The surface this binder covered was a patchwork of hydrophobic side chains on helices and loops, interspersed with charged residues. It belongs to a C-methyltransferase domain-containing protein from Candidatus Melainabacteria, and the binder was a nanobody, numbered here sequentially along its chain.

The target, possibly one domain of that protein: MYKTKEEILDYLRKTGFQKRLDKLIKKYKGQKVIIYGGGGIFFETILENYDLSGFNIIGLSDIRFKDNEEYKGFKTFAPASIKAQNPDVVLIATLESAIIEDYFEDELFPEHGKFKYEPFVQTSFIELIKALF

The starting nanobody: QVQLQESGGGLVQAGGSLRLSCAASGSKLSRLMMGWYRQAPGKEREQVAGITGKYKTYYADSVKGRFTISRDNDTVYLQMNSLKPEDTAVYYCAATQFDLYLGIFTDTYWGQGTQVTVSS

The predicted pose of the binder on its target:
Amino acid sequence: MYKTKEEILDYLRKTGFQKRLDKLIKKYKGQKVIIYGGGGIFFETILENYDLSGFNIIGLSDIRFKDNEEYKGFKTFAPASIKAQNPDVVLIATLESAIIEDYFEDELFPEHGKFKYEPFVQTSFIELIKALF
Amino acid sequence: QVQLQESGGGLVQAGGSLRLSCAASGSKLSRLMMGWYRQAPGKEREQVAGITGKYKTYYADSVKGRFTISRDNDTVYLQMNSLKPEDTAVYYCAATQFDLYLGIFTDTYWGQGTQVTVSS
Repeated sequence: MYKTKEEILDYLRKTGFQKRLDKLIKKYKGQKVIIYGGGGIFFETILENYDLSGFNIIGLSDIRFKDNEEYKGFKTFAPASIKAQNPDVVLIATLESAIIEDYFEDELFPEHGKFKYEPFVQTSFIELIKALF
Repeated sequence: QVQLQESGGGLVQAGGSLRLSCAASGSKLSRLMMGWYRQAPGKEREQVAGITGKYKTYYADSVKGRFTISRDNDTVYLQMNSLKPEDTAVYYCAATQFDLYLGIFTDTYWGQGTQVTVSS
């Protein structure tokens, strides 16, 4: 479930993503932001339907990205290179952030160092369970 | 691609405890959101508890404070304490695979269920 852009956009509207977005833009005004999950359909849906110009997005990262390439007008970084970019925050742009957070904590941080992260999308566990099961 | 095997069901007196287990096997197991549903005779299947990642959990109001979901690698547990006759049902393990690249959930798998019977 949540496999098409239309389904994803409906989820973002139901869970109040615009309010979350406004809050994050204010919170991180002038700060360096990397978006994790930037190669996925979830971020693509956000980019197509919401104004992100209030962020200083210095690049995107995703498990498939390589350093210093380009995707959708943004510079890309491999996950191993995120720390070296000294982001003020990494925003996790996936339907579920807990699995990505575990990946950061268990696999990425021990080898490459820690960085601050925060979910870009509010996870509605009840909506996920209703849609998936 | 993923098989789920429930165990730990049985007959127990009211006030007792049971621990259900759900072992996942197959491929691409590290990125599952997992949970428990139950279905009593004549009722619709209902959510009981879910876990995503290591520690993000959800519980139905009817089981909060009595049931605890936890995870050890590819096995998910449901510790059921202070059992009531109303908890009598077939309990199903379910799992949904998370695609790290797409940032969405893809395939959903169900176990065959394990019976829990709570007598007065």

All structures and binding effects here were computed, so experiments might tell a different story. Each mutant was built on the baseline, the best design up to that point, and compared with it.

## Positions 98, 100 and 102

Phe98→Leu/Leu100→Met/Leu102→Tyr, all in the binder's CDR3, ranked worse than the starting design. Phe98 had rested against target Thr94, Ile99 and Ile100, and the smaller leucine no longer reached Thr94. Met100 stayed on target Ile100 and Tyr102 gained contact with target Ile41, so losing the ring at 98 was a plausible cause.

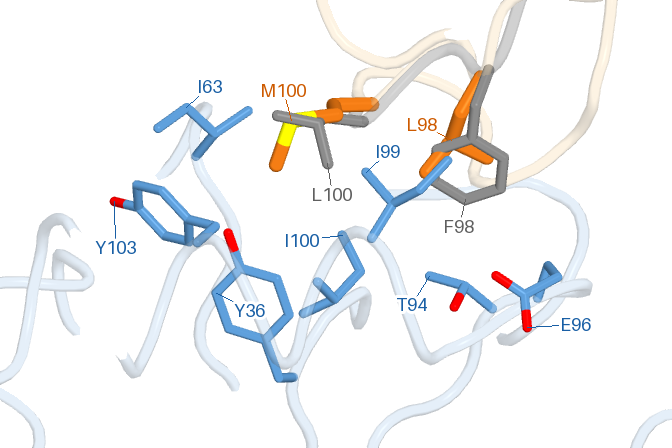
Phe98→Leu/Leu100→Met near target Thr94, Ile99 and Ile100, with old side chains gray, new ones orange and target residues blue. The close-ups each come from a single predicted structure, whose polar contacts are dashed; the text goes by what most predictions agree on, which may be fewer bonds.

## Positions 55, 98 and 101

Tyr55→Phe/Phe98→Trp/Tyr101→Leu scored below the baseline. Position 55 had no stable contact either way. Trp98 lost target Ile100, while Leu101 gave up target Ile63 but made a backbone hydrogen bond to Arg64. The binder's Gly103 also lost its backbone bond to target Leu95, suggesting that CDR3 had shifted.

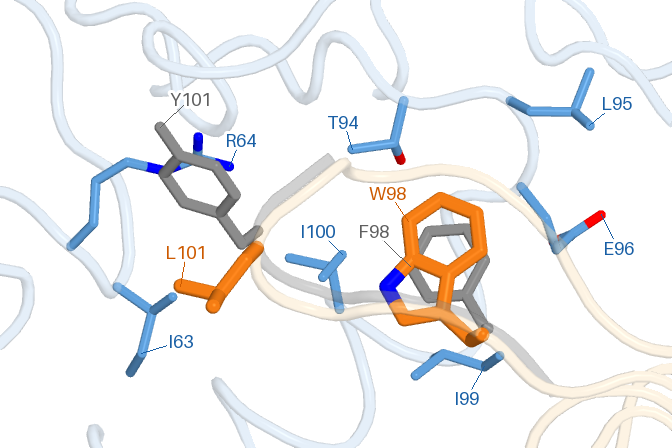
Phe98→Trp/Tyr101→Leu beside target Ile63, Arg64, Thr94 and Ile99.

## Positions 56, 58 and 94

Lys56→Arg/Tyr58→Lys/Ala94→Asp was predicted to be very harmful, and the complex could not be modelled reliably. The original residues had touched hydrophobic target groups: Lys56 met Ala98, Tyr58 met Phe125 and Ile126, and Ala94 met Phe133. Forcing new charges against those phenylalanines may have been costly.

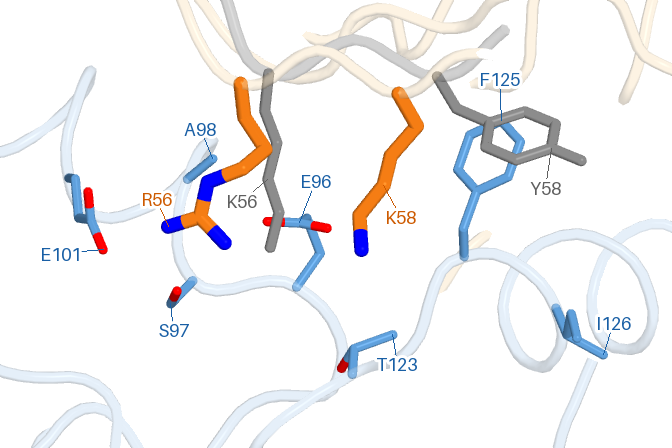
Lys56→Arg/Tyr58→Lys near target Ala98, Phe125 and Ile126.

## Positions 54 and 96

Lys54→Tyr/Thr96→Leu ranked worse, with no dependable binding pose. In CDR2, Lys54 had made a salt bridge with target Asp106 and a backbone hydrogen bond to Asp102. Tyrosine cannot supply that charge, though the bulkier leucine might also have crowded target Leu132, where Thr96 had sat.

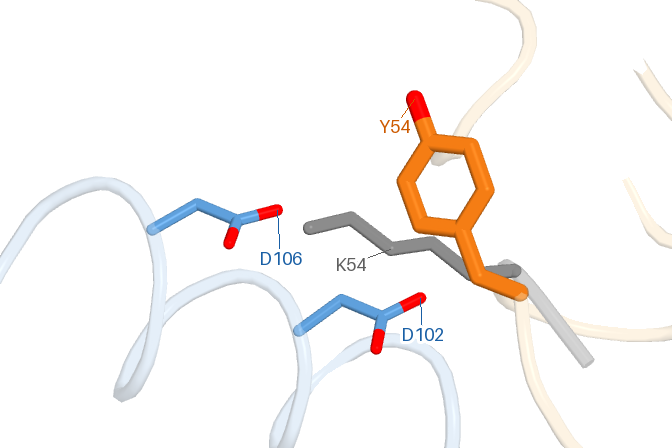
Lys54→Tyr with target Asp102 and Asp106.

## Positions 50 and 108

Gly50→Phe/Thr108→Trp was predicted to be harmless, but no improvement, and was not kept. Phe50 filled space against target Phe125 and Leu132. Trp108 touched Leu132 too, but gave up threonine's hydrogen bond to that backbone and its contact with Phe133. Binder Tyr58 and Phe105 also lost packing, so gains and losses may have cancelled.

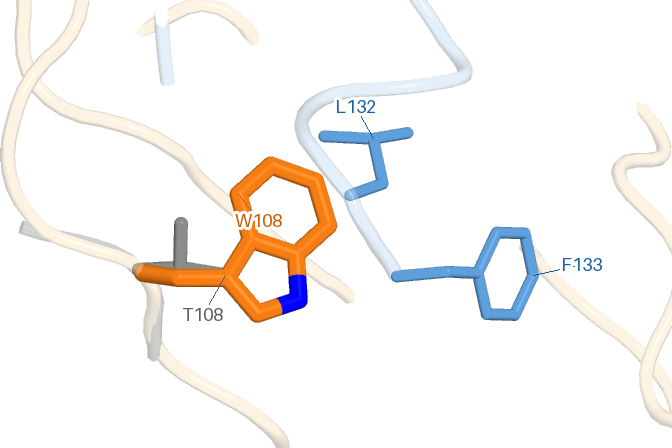
Thr108→Trp next to target Leu132 and Phe133.

## Positions 53 and 105

With Gly53→Ala/Phe105→Met, the design scored far below the baseline and its placement became uncertain. Phe105 had nestled among target Leu95, Glu96, Ile99, Leu128 and Leu132, a site that a flexible methionine may fill poorly. Gly53 had skimmed target Ala98, Ile99 and Asp102, where even a methyl group might intrude.

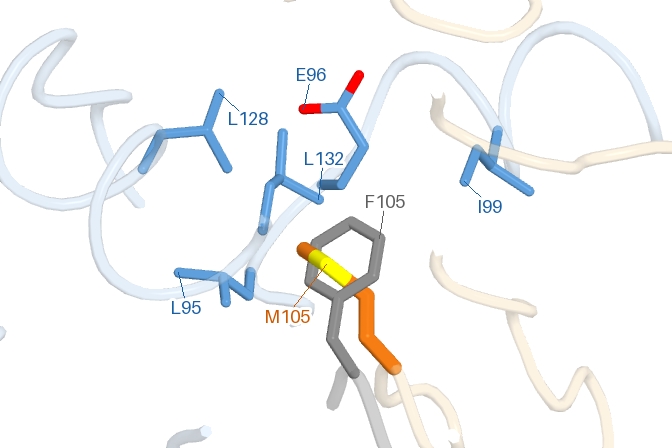
Phe105→Met among target Leu95, Ile99, Leu128 and Leu132.

## Positions 58 and 102

Tyr58→Lys/Leu102→Ile was predicted to bind more weakly. Lys58 kept target Phe125 but lost Ile126, consistent with a charge suiting this greasy patch poorly. Ile102, like leucine, only grazed the target, yet binder Gly103 lost its bond to target Leu95. A pose survived, so Lys58 alone probably did not explain the earlier collapse.

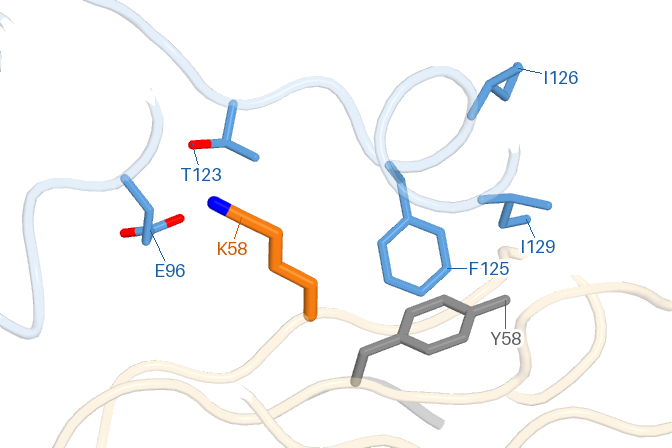
Tyr58→Lys near target Phe125 and Ile126.

## Positions 52, 96 and 101

Thr52→Val/Thr96→Ala/Tyr101→Glu ranked better and became the baseline. Trading a hydroxyl for a methyl, Val52 added target Ala98 and Ile99 to its contacts with Glu96 and Phe125. Ala96 touched target Phe133 as well as Leu132. Glu101 let go of target Ile63 but formed a salt bridge with Arg64. Any of the three could have contributed.

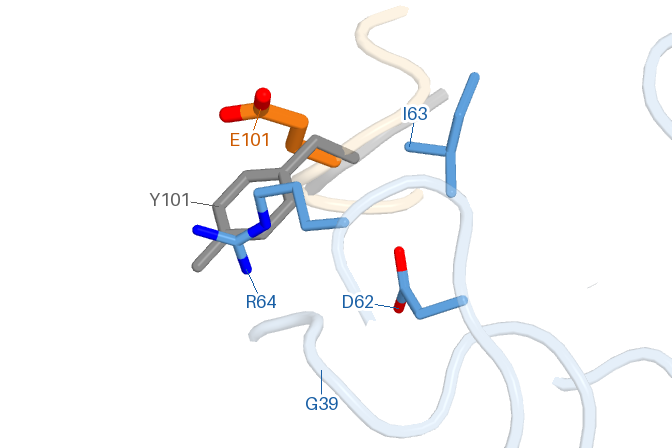
Tyr101→Glu beside target Ile63 and Arg64.

## Positions 53 and 54

Gly53→Tyr/Lys54→Thr ranked far worse, leaving no trustworthy model of the complex. It put a large ring where glycine had lain close to the target helix, and removed the charge that paired with target Asp106. Either could have unseated CDR2.

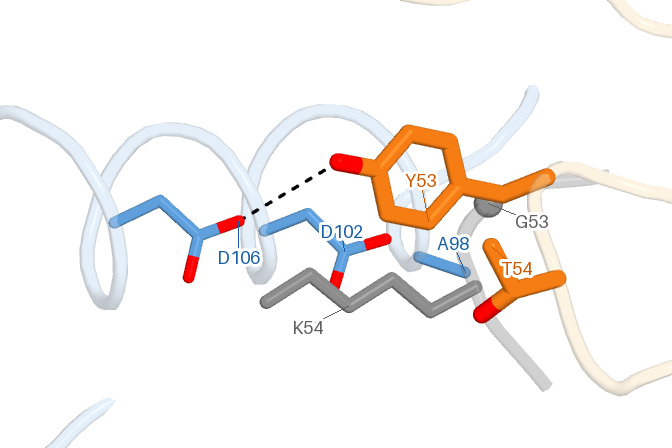
Gly53→Tyr/Lys54→Thr near target Ala98, Asp102 and Asp106.

## Positions 30 and 50

Ser30→Tyr/Gly50→Tyr scored level with the baseline, which stayed in place. Both small residues had made only glancing contact. Tyr30 now hydrogen-bonded to target Glu107, but binder Arg31 lost the salt bridge it had by then formed there. Tyr50 met target Phe125, Ile129 and Phe133, while binder Val52 lost Phe125 and Gln47 lost Ile129. The rings seemed largely to take over their neighbours' partners.

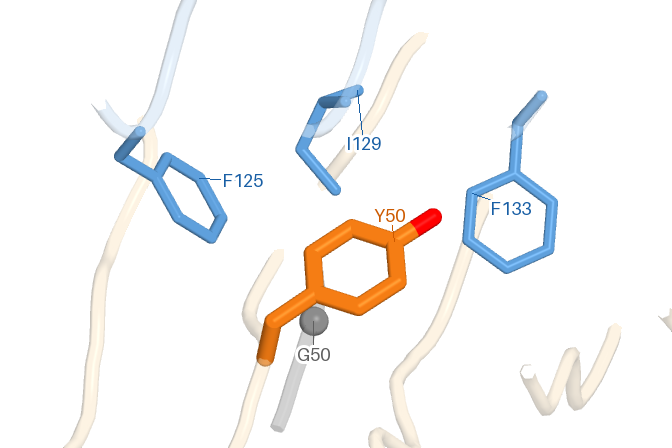
Gly50→Tyr with target Phe125, Ile129 and Phe133.

## Positions 53 and 98

Gly53→Lys/Phe98→Asp was predicted to bind far more weakly, and no convincing pose emerged. Aspartate brought a charge to the ring's place against target Ile99 and Ile100. This was also the third replacement of Gly53 to accompany a lost pose, although none had been tested alone.

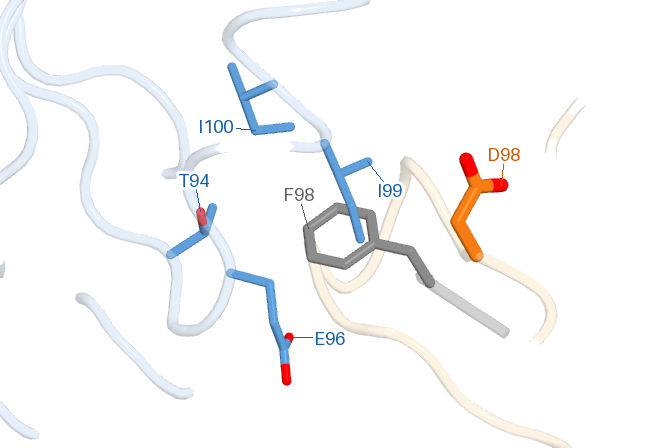
Phe98→Asp near target Thr94, Ile99 and Ile100.

## Positions 31, 54 and 56

Arg31→His/Lys54→Arg/Lys56→Ala scored far below the baseline. Arg54 preserved the bonds to target Asp102 and Asp106. However, His31 exchanged the salt bridge to target Glu107 for contact with Ile99, and Ala56 dropped the one Lys56 had been making with target Glu96. Leaving those acids unpaired was a likely cost.

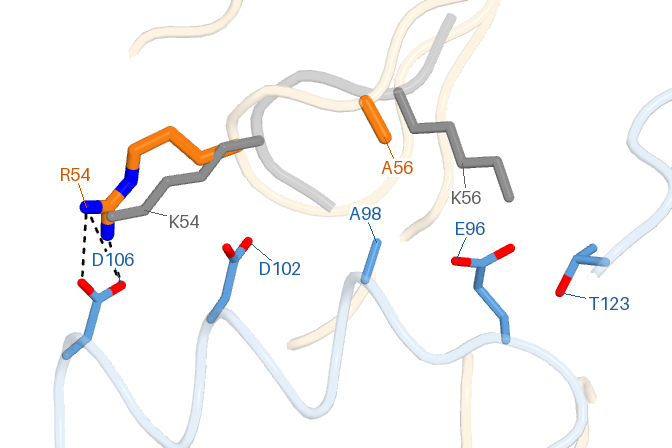
Lys54→Arg/Lys56→Ala near target Glu96, Asp102 and Asp106.

## Positions 30 and 95

Ser30→Asn/Ala95→Glu was predicted to be harmful. Asn30, like serine, only brushed the target, and Glu95 lost alanine's faint contact with target Phe133. Binder Val52 slipped off target Phe125, but these small changes did not clearly explain the result.

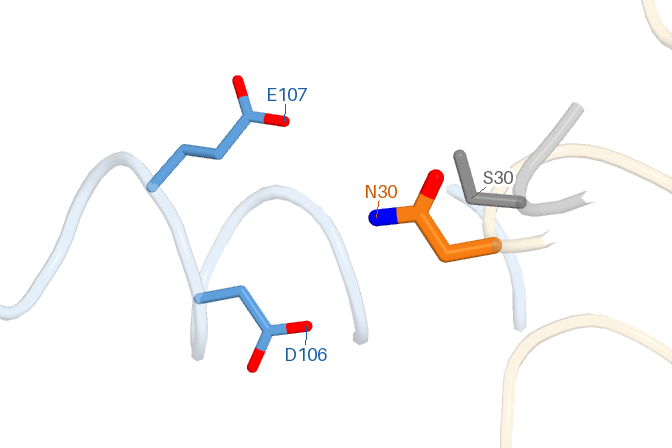
Ser30→Asn near target Asp106 and Glu107.

## Positions 100 and 108

Leu100→Met/Thr108→Ser was predicted to bind more tightly and was carried forward. Leu100 had by now been only grazing the target, whereas the longer methionine reached target Ile100 and Tyr103. Ser108 kept target Phe133 and restored the hydrogen bond to the Leu132 backbone. Met100 had also appeared in the first, lower-ranked mutant, so its value may have depended on its companions.

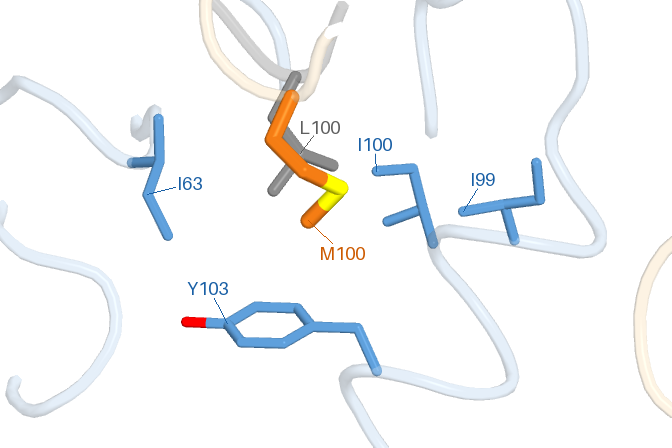
Leu100→Met with target Ile100 and Tyr103.

## Positions 29 and 58

Leu29→Ile/Tyr58→Met scored above the baseline and replaced it. Position 29, in CDR1, had no lasting target contact before or after. Met58 lay against target Phe125 and Ile126, just as tyrosine had. A flexible, uncharged chain may have fitted more snugly, but the contacts themselves did not explain the gain.

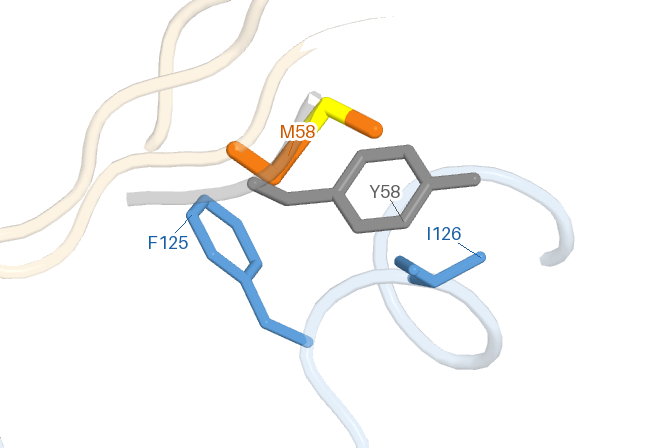
Tyr58→Met against target Phe125 and Ile126.

## Positions 31 and 101

Arg31→Asn/Glu101→Asp ranked worse. Asn31 could not maintain the salt bridge with target Glu107. Asp101, one carbon shorter than glutamate, lost its links to target Ile63 and Arg64 and sat near the similarly charged Asp62. Reach therefore seemed to matter alongside charge.

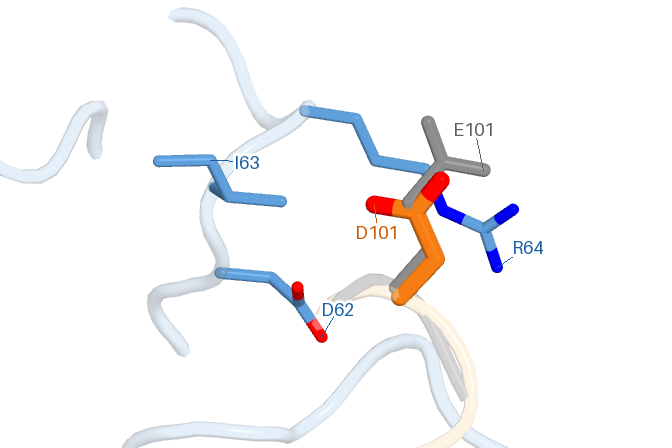
Glu101→Asp among target Asp62, Ile63 and Arg64.

## Positions 33, 51 and 106

Met33→Trp/Ile51→Met/Thr106→Glu was predicted to be strongly harmful. Glu106 retained the backbone hydrogen bond to target Lys3, and position 51 had scarcely touched the target. Trp33 gained target Phe133 but lost Phe125 and Leu128, while binder Val52 and Lys56 also lost Phe125. The bulky ring may have pried this hydrophobic region apart.

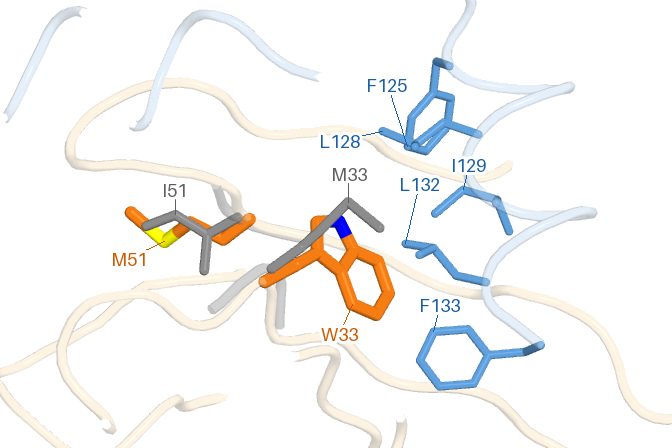
Met33→Trp/Ile51→Met near target Phe125, Leu128, Ile129 and Phe133.

## Positions 52, 102 and 104

Val52→Thr/Leu102→Phe/Ile104→Met scored below the baseline. Thr52 gained a hydrogen bond to target Glu96 but lost Ile99. Phe102 lacked the backbone bond Leu102 had formed with target Ile41, and Met104 moved from target Lys3, Ile41 and Phe42 to Tyr2 and Ile8. Binder Glu101 also lost its salt bridge, suggesting a displaced CDR3.

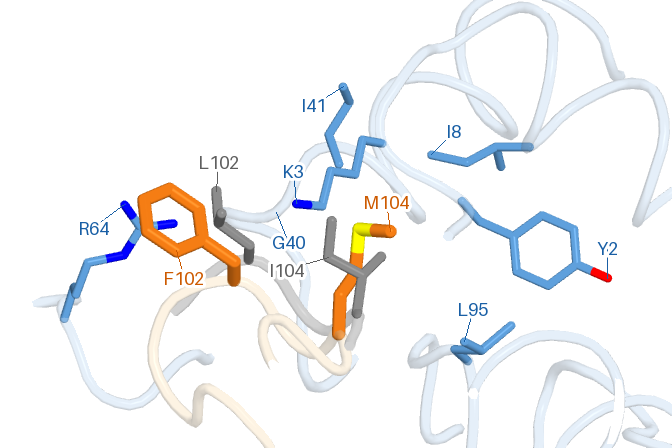
Leu102→Phe/Ile104→Met near target Tyr2, Lys3, Ile8 and Ile41.

## The resulting design

The best design carried Leu29→Ile/Thr52→Val/Tyr58→Met/Thr96→Ala/Leu100→Met/Tyr101→Glu/Thr108→Ser. It ranked far better than the start, with a confidently predicted interface.

Its sequence: QVQLQESGGGLVQAGGSLRLSCAASGSKISRLMMGWYRQAPGKEREQVAGIVGKYKTMYADSVKGRFTISRDNDTVYLQMNSLKPEDTAVYYCAAAQFDMELGIFTDSYWGQGTQVTVSS

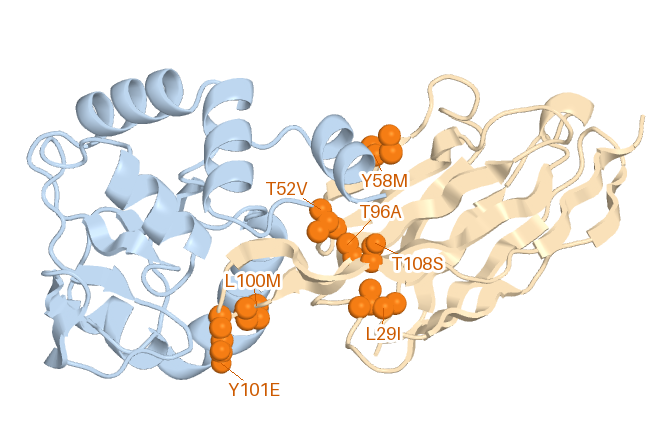
The whole final complex, with the target pale blue, the binder pale orange and side chains that differ from the start as orange spheres.

## What this target wants

Since replacements always came in groups, individual preferences remained inferences. The predictions favored close hydrophobic packing: binder Phe98 and Phe105 around target Ile99, Met100 on target Ile100 and Tyr103, and Ile104 on target Ile41 and Phe42. Binder Met33, Val52 and Met58 covered target Phe125, while small residues at 94, 96 and 108 lay against target Phe133.

They also favored complementary charges, with binder Arg31, Lys54 and Lys56 facing target Glu107, Asp106 and Glu96, and Glu101 long enough to reach target Arg64. Backbone bonds from binder positions 102, 103 and 106 to target Ile41, Leu95 and Lys3 helped seat CDR3.

The predictions argued against replacing binder Gly53, putting charges on the hydrophobic patches, removing salt bridges or enlarging Met33 to tryptophan. Added rings at 50 brought no net gain, and new contacts counted for little when neighbours lost theirs.